Designing an antibody against a DUF3303 domain-containing protein

The target is a DUF3303 domain-containing protein, or possibly one domain of it: MRVMLRAHIDTQAANEATRAGVLPQAMKKLMDKVKPEAAYFGPSEGVRSCWIVFDMQDSWEMPALLEGLFTELNAEIEISPVMNAEDLARGLSQMQGG

The starting antibody Fv, with each chain numbered sequentially: VH: QVQLQQSGADLVRPGASVKLSCTASGFSLTGHRVHWVKQRPEQGLEWIGRISMGSGTTKYAPKFQDKATLTADTSSNTAYLQLSSLTSEDTAVYYCGRRNAGMSWGQGTTLTVSS VL: DIVMTQSQKLMSTSVGDRVSITCKASQIVFFLVAWYQQKPGQSPKPLIYLATMRATGVPDRFTGSGSGTDFTLTINNVQSDDLADYFCLQNNILPRTFGAGTKLELK

The two are predicted to dock like this:
Amino acid sequence: MRVMLRAHIDTQAANEATRAGVLPQAMKKLMDKVKPEAAYFGPSEGVRSCWIVFDMQDSWEMPALLEGLFTELNAEIEISPVMNAEDLARGLSQMQGG
Amino acid sequence: QVQLQQSGADLVRPGASVKLSCTASGFSLTGHRVHWVKQRPEQGLEWIGRISMGSGTTKYAPKFQDKATLTADTSSNTAYLQLSSLTSEDTAVYYCGRRNAGMSWGQGTTLTVSS
Amino acid sequence: DIVMTQSQKLMSTSVGDRVSITCKASQIVFFLVAWYQQKPGQSPKPLIYLATMRATGVPDRFTGSGSGTDFTLTINNVQSDDLADYFCLQNNILPRTFGAGTKLELK
């Protein structure tokens, strides 16, 4: 399933974790495992944020992968199903039946 | 040992305001989010909102948007919940908590709104 | 708002039994579910986060399972100390919402 993971990290916590190398290591672990088709980083609502789009095939592995972000960095995490243009086109063609 | 200590029970009149406190000991709240929850027997647990202690940024549940104000004082390691225009529906136990593995909630503050 | 439904309001059991407490979300929340234990006169205590991860100090006879909309807290080898209310919480979509709770009592 194609999903978008959005994470918000408190700016002070993110700055400290970056200086200590903890946040770069946590992000590398996440990116290496999920191999996202797109990843964006920037501010949202006054805090450090990321948006990562990937194919979530083995959801059972995700809790352990996100534990560091969730517990140590107190990341606020939201996951949503999403479609790219190809997914949308395929869905529309199946509805129309040809 | 990580602990959240909440202010004591309070009895207030309708229409008044009250400010409840949540102070951490054994760790710094800076870099954490503090959540506030209301508990009533028939309505159960309701999430009020949360505050990011370092930045002061807040999020509220829509039903509490005009009722609650969350603030933080990092120098005293304390989060605050202010409730305004009190009614009998605000009679409840209020908890603070932080989100992480091993998170504990404060002991709760009982608020009674009565004339 | 996402409604979290705990269909079992009260469960009676015996020491040594295995019990399963269920929670159903009104829409997908993936694995962003937590479980809490609350004893009379006490604040809630965390048991499970991210659907399956045990909080610090929680015995491994407590296990969380599920993903998507259907979640289960399983208590193996029930002890008398497990007499409490149990709540699920979804934390994927604001506002965060709780189940109404399941009371576990011993015969």
């Amino acid at each position: 399933m194609r999903v978008m993971l959005r994470a918000h990290i408190d700016t002070q916590a993110a700055n400290e974790a970056t200086r200590a190398g903890v946040l770069p290591q946590a992000m590398k672990k996440l990116m290496d495992k999920v191999k996202p088709e797109a990843a964006y980083f920037g501010p949202s609502e006054g805090v450090r944020s990321c948006w990562i789009v990937f194919d979530m095939q083995d959801s059972w592995e995700m809790p352990a992968l996100l534990e560091g972000l969730f517990t140590e960095l107190n990341a606020e995490i939201e996951i949503s199903p999403v479609m790219n243009a190809e997914d949308l086109a395929r869905g529309l063609s199946q509805m129309q039946g040809g | 040992q990580v602990q959240l200590q909440q202010s004591g029970a309070d009895l207030v009149r309708p229409g008044a305001s009250v400010k409840l406190s949540c102070t951490a000991s054994g760790f710094s709240l800076t870099g954490h989010r503090v959540h506030w929850v209301k508990q009533r027997p028939e309505q159960g647990l309701e999430w009020i909102g949360r505050i990011s202690m370092g930045s002061g940024t807040t999020k509220y549940a829509p039903k509490f948007q005009d009722k609650a104000t969350l603030t933080a004082d990092t120098s005293s390691n304390t989060a605050y919940l202010q409730l305004s225009s009190l009614t009998s529906e605000d009679t409840a136990v209020y908890y603070c908590g932080r989100r992480n593995a091993g998170m504990s909630w404060g002991q709760g503050t009982t608020l009674t709104v009565s004339s | 708002d996402i409604v979290m439904t705990q269909s079992q309001k009260l469960m009676s059991t015996s020491v040594g039994d295995r019990v399963s407490i269920t929670c159903k979300a009104s829409q997908i929340v993936f694995f962003l579910v937590a479980w809490y234990q609350q004893k009379p006169g006490q604040s809630p205590k965390p048991l499970i986060y991210l659907a399956t991860m045990r909080a610090t100090g929680v015995p491994d006879r407590f296990t969380g399972s599920g993903s998507g909309t259907d979640f289960t807290l399983t208590i193996n080898n029930v002890q008398s100390d497990d007499l409490a209310d149990y709540f699920c919480l979804q934390n994927n979509i604001l506002p965060r919402t709780f189940g109404a709770g399941t009371k576990l009592e011993l015969k």

All structures and binding outcomes here are computer predictions, not measurements.

What happens with H:Arg33Phe in heavy-chain CDR-H1 and L:Met53Arg in light-chain CDR-L2? Result: the design is a better predicted binder. Arginine at H:33 packs only against the target's Glu76, whereas phenylalanine also reaches His8 and Val47 (target residues carry no prefix). L:Arg53 turns methionine's packing against Glu67 into a salt bridge. Either gain could be responsible, and this design becomes the template for further replacements.

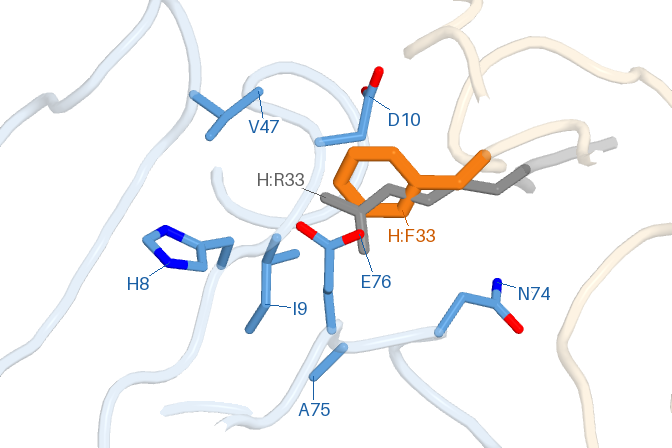
H:Arg33Phe near His8, Val47 and Glu76, with the old side chain gray, the new one orange and the target blue. Here and below, any dashes link polar atoms that lie close in one sampled model; a bond that most other predictions lack is treated as absent in the text.

How do H:His32Phe, H:Ser55Ala and H:Arg99Ser, one in each heavy-chain CDR, fare together? Result: predicted affinity increases. H:Phe32 and H:Ala55 pack against Asn74 and Gly46, respectively, which their predecessors only graze. H:Ser99 gives up arginine's contact with Phe70, but removing a bulky charge may let the loops settle closer. All three are carried forward.

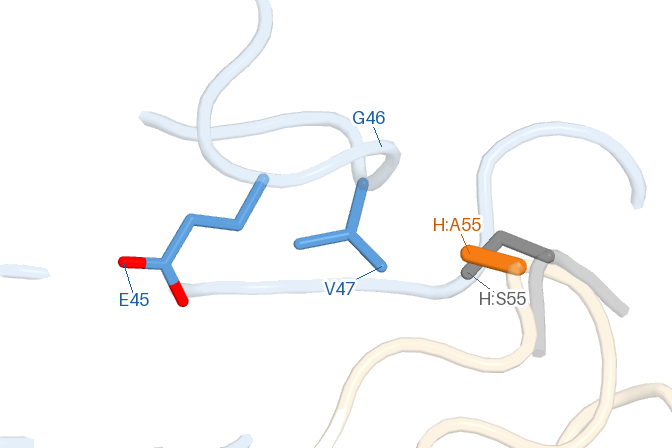
H:Ser55Ala beside Glu45, Gly46 and Val47.

What about H:Ser99Arg and H:Ala101Phe in CDR-H3, with L:Phe31Asn in CDR-L1? Result: this is a much poorer predicted binder. L:Phe31 covers a hydrophobic patch of Met56, Met62, Pro63, Leu66 and Ile79, which the small, polar asparagine hardly reaches. That is a likely cost. H:Arg99 finds no stable partner, while H:Phe101 trades Thr71 for Phe70.

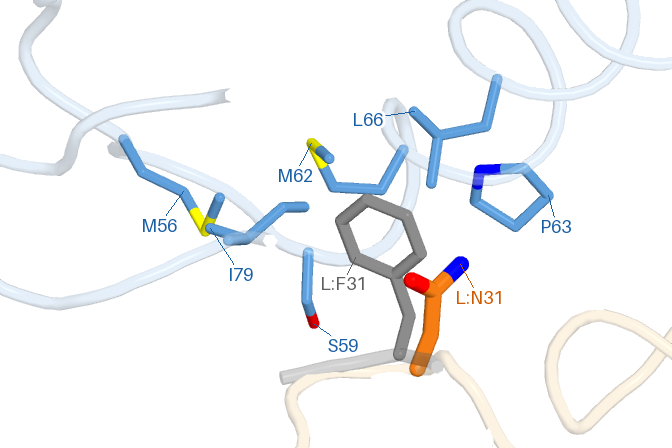
L:Phe31Asn facing Met62, Pro63, Leu66 and Ile79.

What do H:Thr30Tyr, H:Gly102Glu and L:Leu50Val do? Result: predicted affinity decreases sharply. The direct contacts explain little: H:30 stays peripheral, H:102 makes no lasting contact, and L:Val50 still meets Pro63 and Phe70. Neighboring H:Ala101 loses Thr71, so replacing the flexible glycine may disturb CDR-H3.

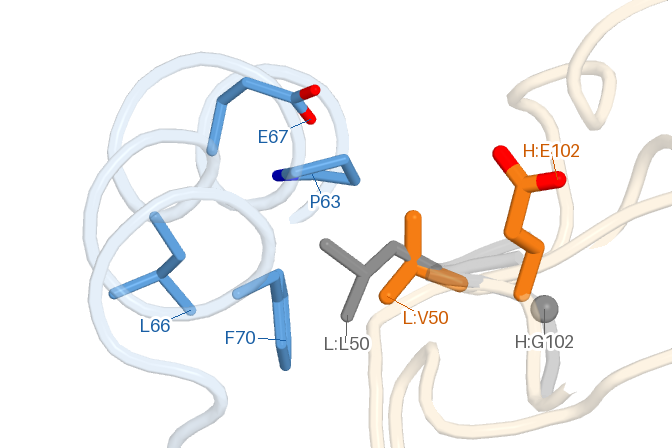
L:Leu50Val and H:Gly102Glu, shown with Pro63, Leu66, Glu67 and Phe70.

How does H:Thr57Val combine with L:Tyr49Arg and L:Arg53Trp? Result: predicted affinity is about unchanged, and the template stays. The salt bridge to Glu67 moves from L:53 to framework position L:49, which loses tyrosine's packing on Phe70 and Thr71. L:Trp53 lies against Pro63, Ala64 and Glu67, and H:Val57 swaps a hydrogen bond to Glu45's backbone for contact with Gly46. Gains and losses may cancel.

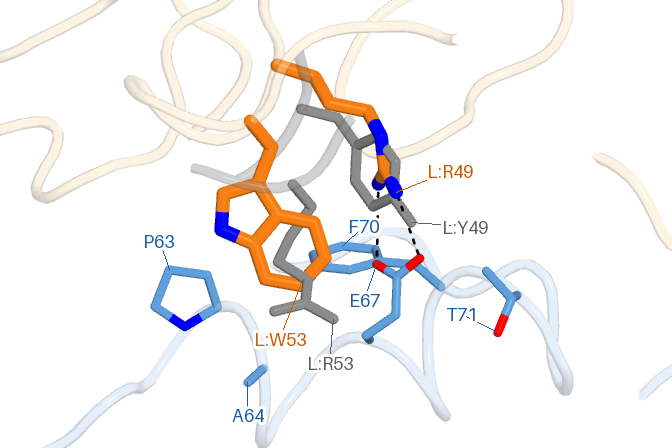
L:Arg53Trp and L:Tyr49Arg around Pro63, Glu67 and Phe70.

What if H:Thr57Val comes with H:Ser52Thr and L:Tyr49Phe? Result: the design is superior by the score. In CDR-H2, H:Thr52 takes over the hydrogen bond to Glu45's backbone and packs against Gly46 and Val47, where serine has little contact. H:Val57 still rests on Glu45. L:Phe49 loses the hydrogen bond to Glu67 but keeps its ring against Glu67 and Phe70. The backbone of H:Thr30 and H:Gly31 also gains hydrogen bonds to Gln12 and Thr11, suggesting a closer heavy-chain fit. This becomes the template.

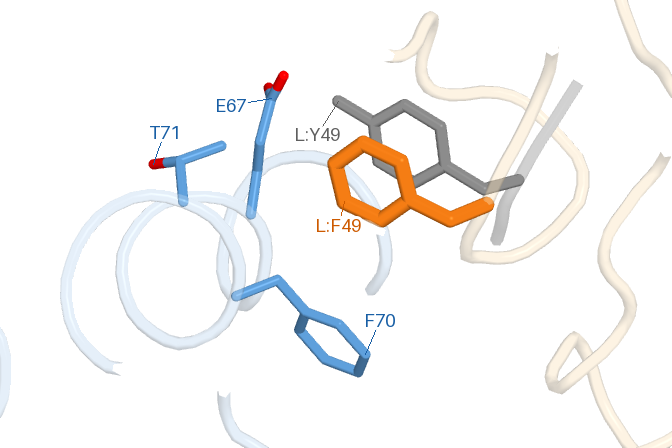
L:Tyr49Phe beside Glu67, Phe70 and Thr71.

What follows from H:Phe32Thr, H:Phe33Leu and L:Arg96Tyr? Result: the design is far inferior by the score. In the template, H:Phe32 now spans His8, Ile9, Asp10, Val47, Asn74 and Glu76, while threonine only brushes Asp10. H:Leu33 loses Glu45 and Val47. In CDR-L3, the salt bridge from L:96 to Glu76 becomes a neutral hydrogen bond. Any of these could hurt.

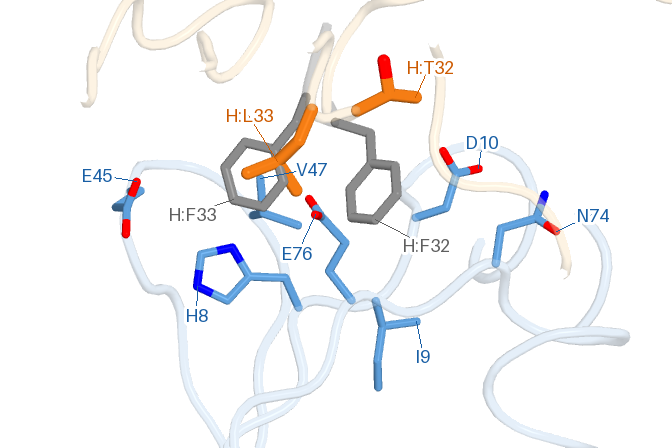
H:Phe32Thr and H:Phe33Leu facing His8, Asp10, Val47 and Glu76.

How does CDR-H3 respond to H:Ser99Gly, H:Asn100Gln and H:Ala101Gly? Result: predicted affinity decreases. The longer H:Gln100 reaches Phe70, Glu76 and the backbone of Ile77. However, the glycines give up H:Ser99's hydrogen bond to Glu76, present in this template, and H:Ala101's contact with Thr71. They may also loosen the loop.

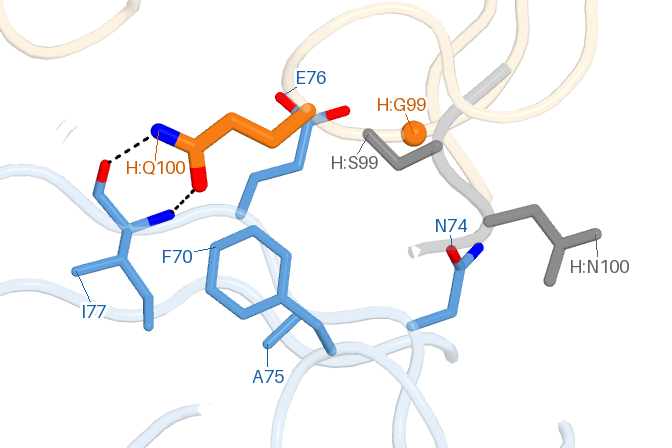
H:Asn100Gln and H:Ser99Gly near Phe70, Glu76 and Ile77, with the old binder laid onto the new pose.

What is the effect of H:Thr30Leu and L:Arg54Lys? Result: predicted binding holds about level, so neither is adopted. H:30 bonds to Gln12 through its backbone, which leucine does too. Both basic residues at L:54 only skim Glu67.

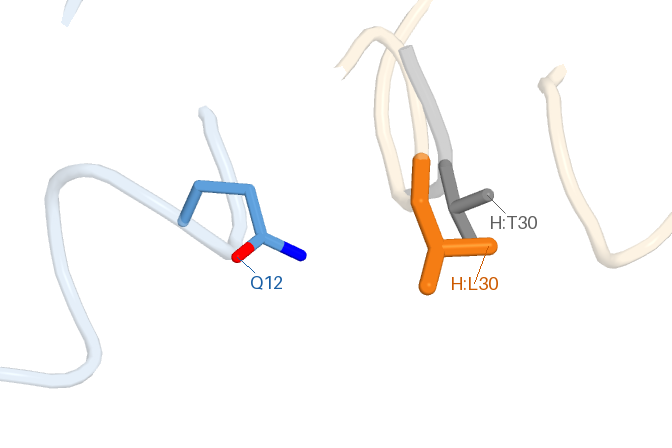
H:Thr30Leu next to Gln12.

Where do H:Phe32Leu, L:Phe31Tyr and L:Asn92Asp lead? Result: the design is a poorer predicted binder. H:Leu32 loses the ring's broad packing, and the nearby backbone bonds to Thr11 and Gln12 go too. L:Tyr31 gains a hydrogen bond to Ser59's backbone but leaves Leu66 and Ile79. L:Asp92 keeps the bond to Ile79's backbone, so the phenylalanine replacements are the likelier causes.

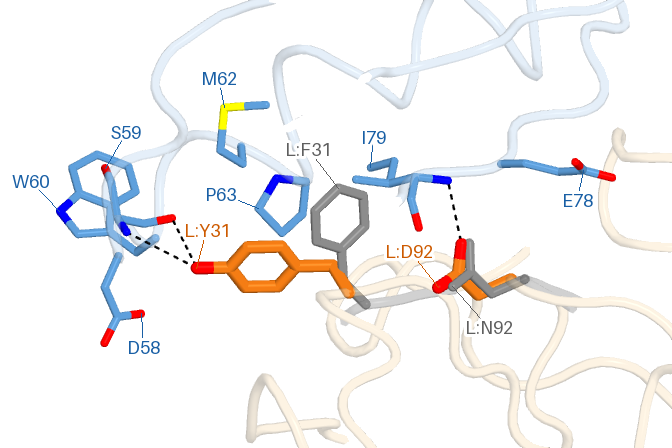
L:Phe31Tyr and L:Asn92Asp with Ser59, Met62, Pro63 and Ile79.

What about H:Gly31Asn, H:Phe33Gly and H:Ala55Ile? Result: predicted affinity decreases steeply. H:Asn31 packs against Asp10 and Gln12 but lacks glycine's backbone bonds to Thr11. H:Gly33 has no side chain to fill the ring's place, and H:Phe32 slips off His8 and Ile9. H:Ile55's contact with Gly46 appears to be small compensation.

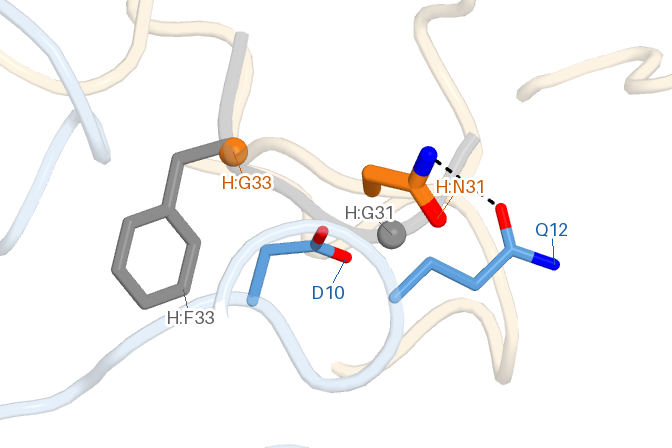
H:Gly31Asn and H:Phe33Gly with Asp10 and Gln12, the old binder laid onto the new pose.

How do L:Phe49Ser and L:Arg96Asn fare? Result: this is a far poorer predicted binder. Serine is too short to cover Glu67 and Phe70, and asparagine has neither the reach nor the charge to pair with Glu76. CDR-H1 also loses its backbone bonds, hinting that these light-chain contacts steady the whole pose.

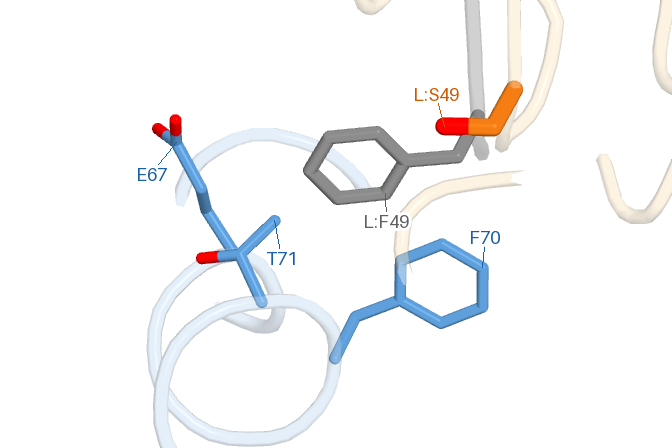
L:Phe49Ser opposite Glu67, Phe70 and Thr71.

What happens with H:Phe33Val and L:Phe49Leu? Result: the design is markedly inferior by the score. H:Val33 only grazes Glu76, and L:Leu49 has no persistent contact. Both remain hydrophobic, which suggests that the size and flat shape of at least one ring matter.

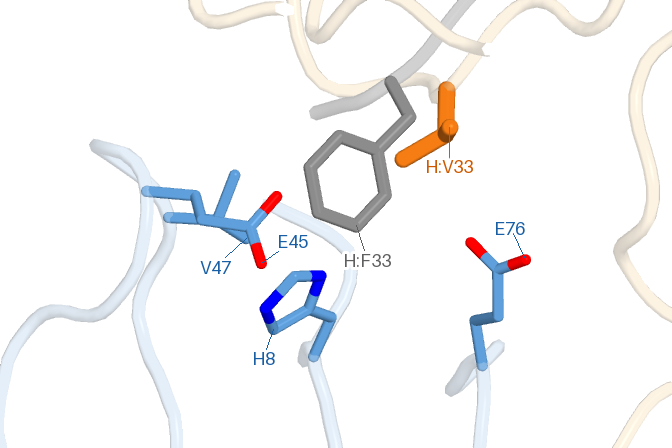
H:Phe33Val facing His8, Glu45, Val47 and Glu76.

What does H:Phe33Leu do alongside H:Ser99Arg and L:Phe49Tyr? Result: predicted affinity decreases greatly. L:Tyr49 recovers its hydrogen bond to Glu67 and its contact with Thr71, so suspicion falls on the heavy chain. H:Leu33 keeps only Glu76. H:Arg99 rests on Asn74 and, despite its charge, forms no salt bridge to replace serine's bond with Glu76.

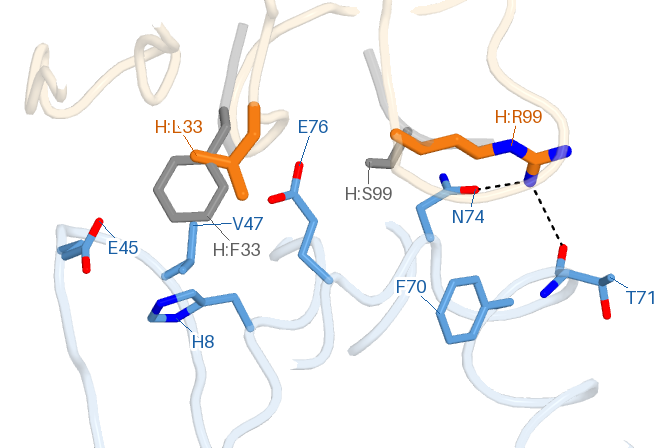
H:Phe33Leu and H:Ser99Arg near His8, Val47, Asn74 and Glu76.

How about L:Leu32His, L:Asn92Leu and L:Arg96Ala? Result: the design is a much poorer predicted binder. No reliable pose emerges, so its contacts are unknown. In the template, these positions hold one target strand: L:Leu32 packs along Ile77 to Ile79, L:Asn92 bonds to Ile79's backbone, and L:Arg96 pairs with Glu76. Changing all three plausibly releases that grip.

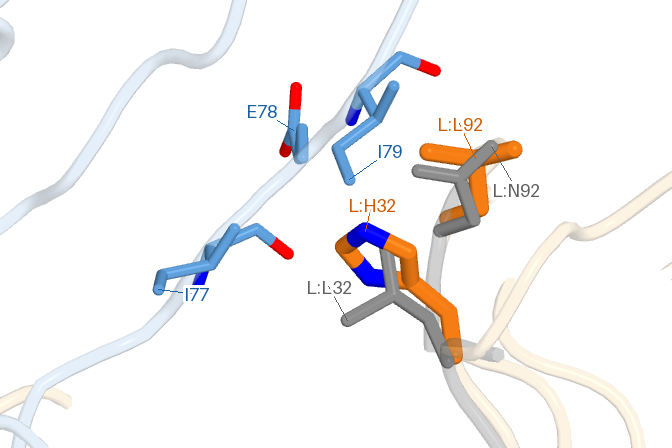
L:Leu32His and L:Asn92Leu beside Ile77, Glu78 and Ile79, with the variant laid onto the template's pose.

What comes of H:Ser99Pro and L:Phe49Asn? Result: it is inferior by the score. Proline has no hydroxyl to offer Glu76, and L:Asn49 loses Glu67 while scarcely reaching Phe70. Both losses probably count.

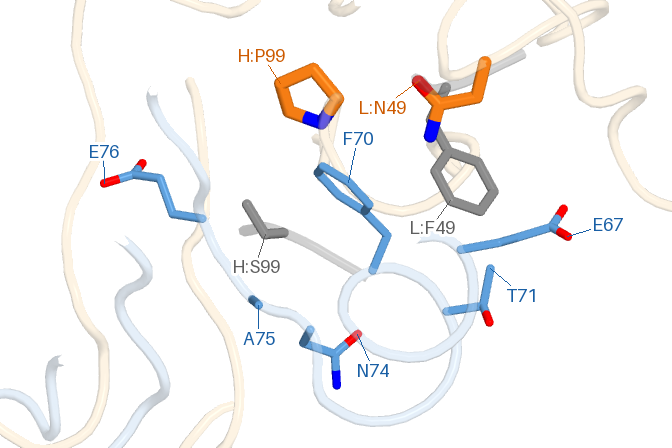
L:Phe49Asn and H:Ser99Pro with Glu67, Phe70 and Glu76.

What do H:Val57Tyr and L:Arg96Lys change? Result: predicted affinity stays much the same, and the template is kept. H:Tyr57 retains Glu45 and adds Gly46. L:Lys96 preserves the salt bridge to Glu76, suggesting that positive charge matters more here than arginine's shape.

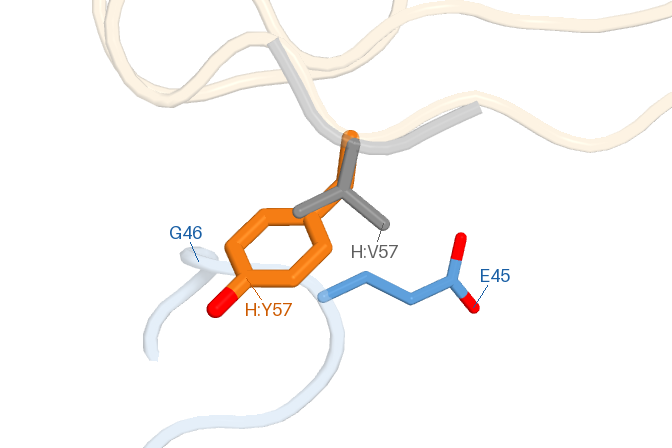
H:Val57Tyr against Glu45 and Gly46.

And H:Phe33Gln with L:Phe31Leu? Result: predicted affinity decreases. H:Gln33 hydrogen-bonds to His8 and keeps Val47 and Glu76, but loses Glu45. L:Leu31 covers Met62, Pro63 and Leu66 but misses Ile79. CDR-H1's backbone bonds also disappear, so these partial substitutes seem to seat the antibody less well.

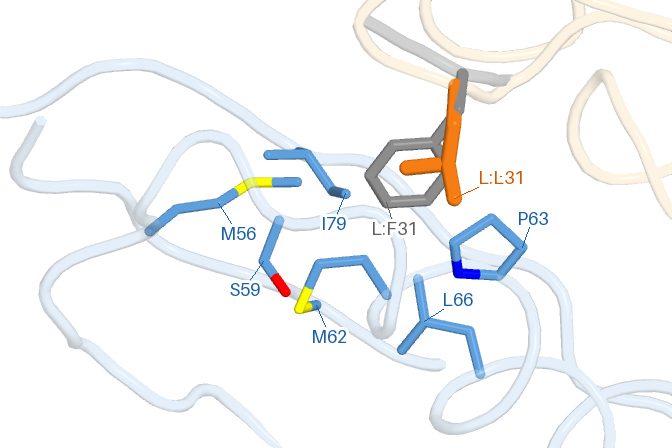
L:Phe31Leu facing Met62, Pro63, Leu66 and Ile79.

The best design carries H:His32Phe, H:Arg33Phe, H:Ser52Thr, H:Ser55Ala, H:Thr57Val, H:Arg99Ser, L:Tyr49Phe and L:Met53Arg. It is a far better predicted binder than the start, with a confidently modelled interface.

Its sequence is: VH: QVQLQQSGADLVRPGASVKLSCTASGFSLTGFFVHWVKQRPEQGLEWIGRITMGAGVTKYAPKFQDKATLTADTSSNTAYLQLSSLTSEDTAVYYCGRSNAGMSWGQGTTLTVSS VL: DIVMTQSQKLMSTSVGDRVSITCKASQIVFFLVAWYQQKPGQSPKPLIFLATRRATGVPDRFTGSGSGTDFTLTINNVQSDDLADYFCLQNNILPRTFGAGTKLELK

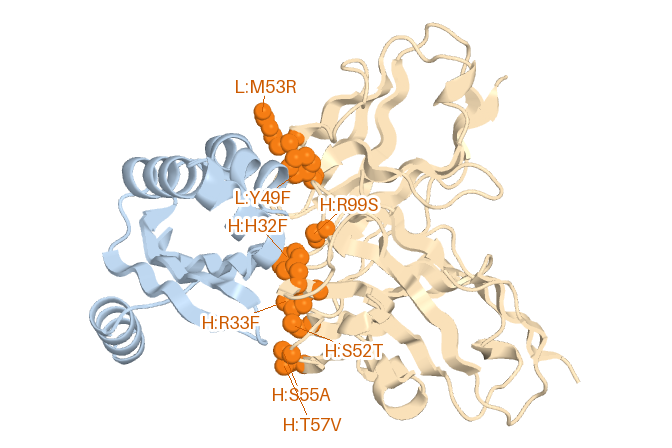
The final complex, with the target pale blue, the binder pale orange and the replaced side chains as orange spheres.

The predictions favor aromatic rings on this target's strands and helices, though no replacement was tested alone. Phenylalanines at H:32 and H:33 cover the area around His8, Val47 and Glu76. L:Phe31 covers Met62, Pro63, Leu66 and Ile79, flanked by L:Phe30 and L:Leu32. A ring at L:49 suits Glu67 and Phe70, although arginine is tolerated there in a design with L:Trp53.

The predictions also favor well-placed polar partners: arginine or lysine at L:96 and serine at H:99 for Glu76, arginine at L:53 for Glu67, and threonine at H:52 for Glu45's backbone. H:Gly31 and L:Asn92 supply hydrogen bonds to Thr11 and Ile79, while H:57 and L:54 tolerate some variation. They disfavor smaller side chains in place of the rings at H:32, H:33 and L:31, a neutral residue at L:96, and arginine, glycine or proline at H:99.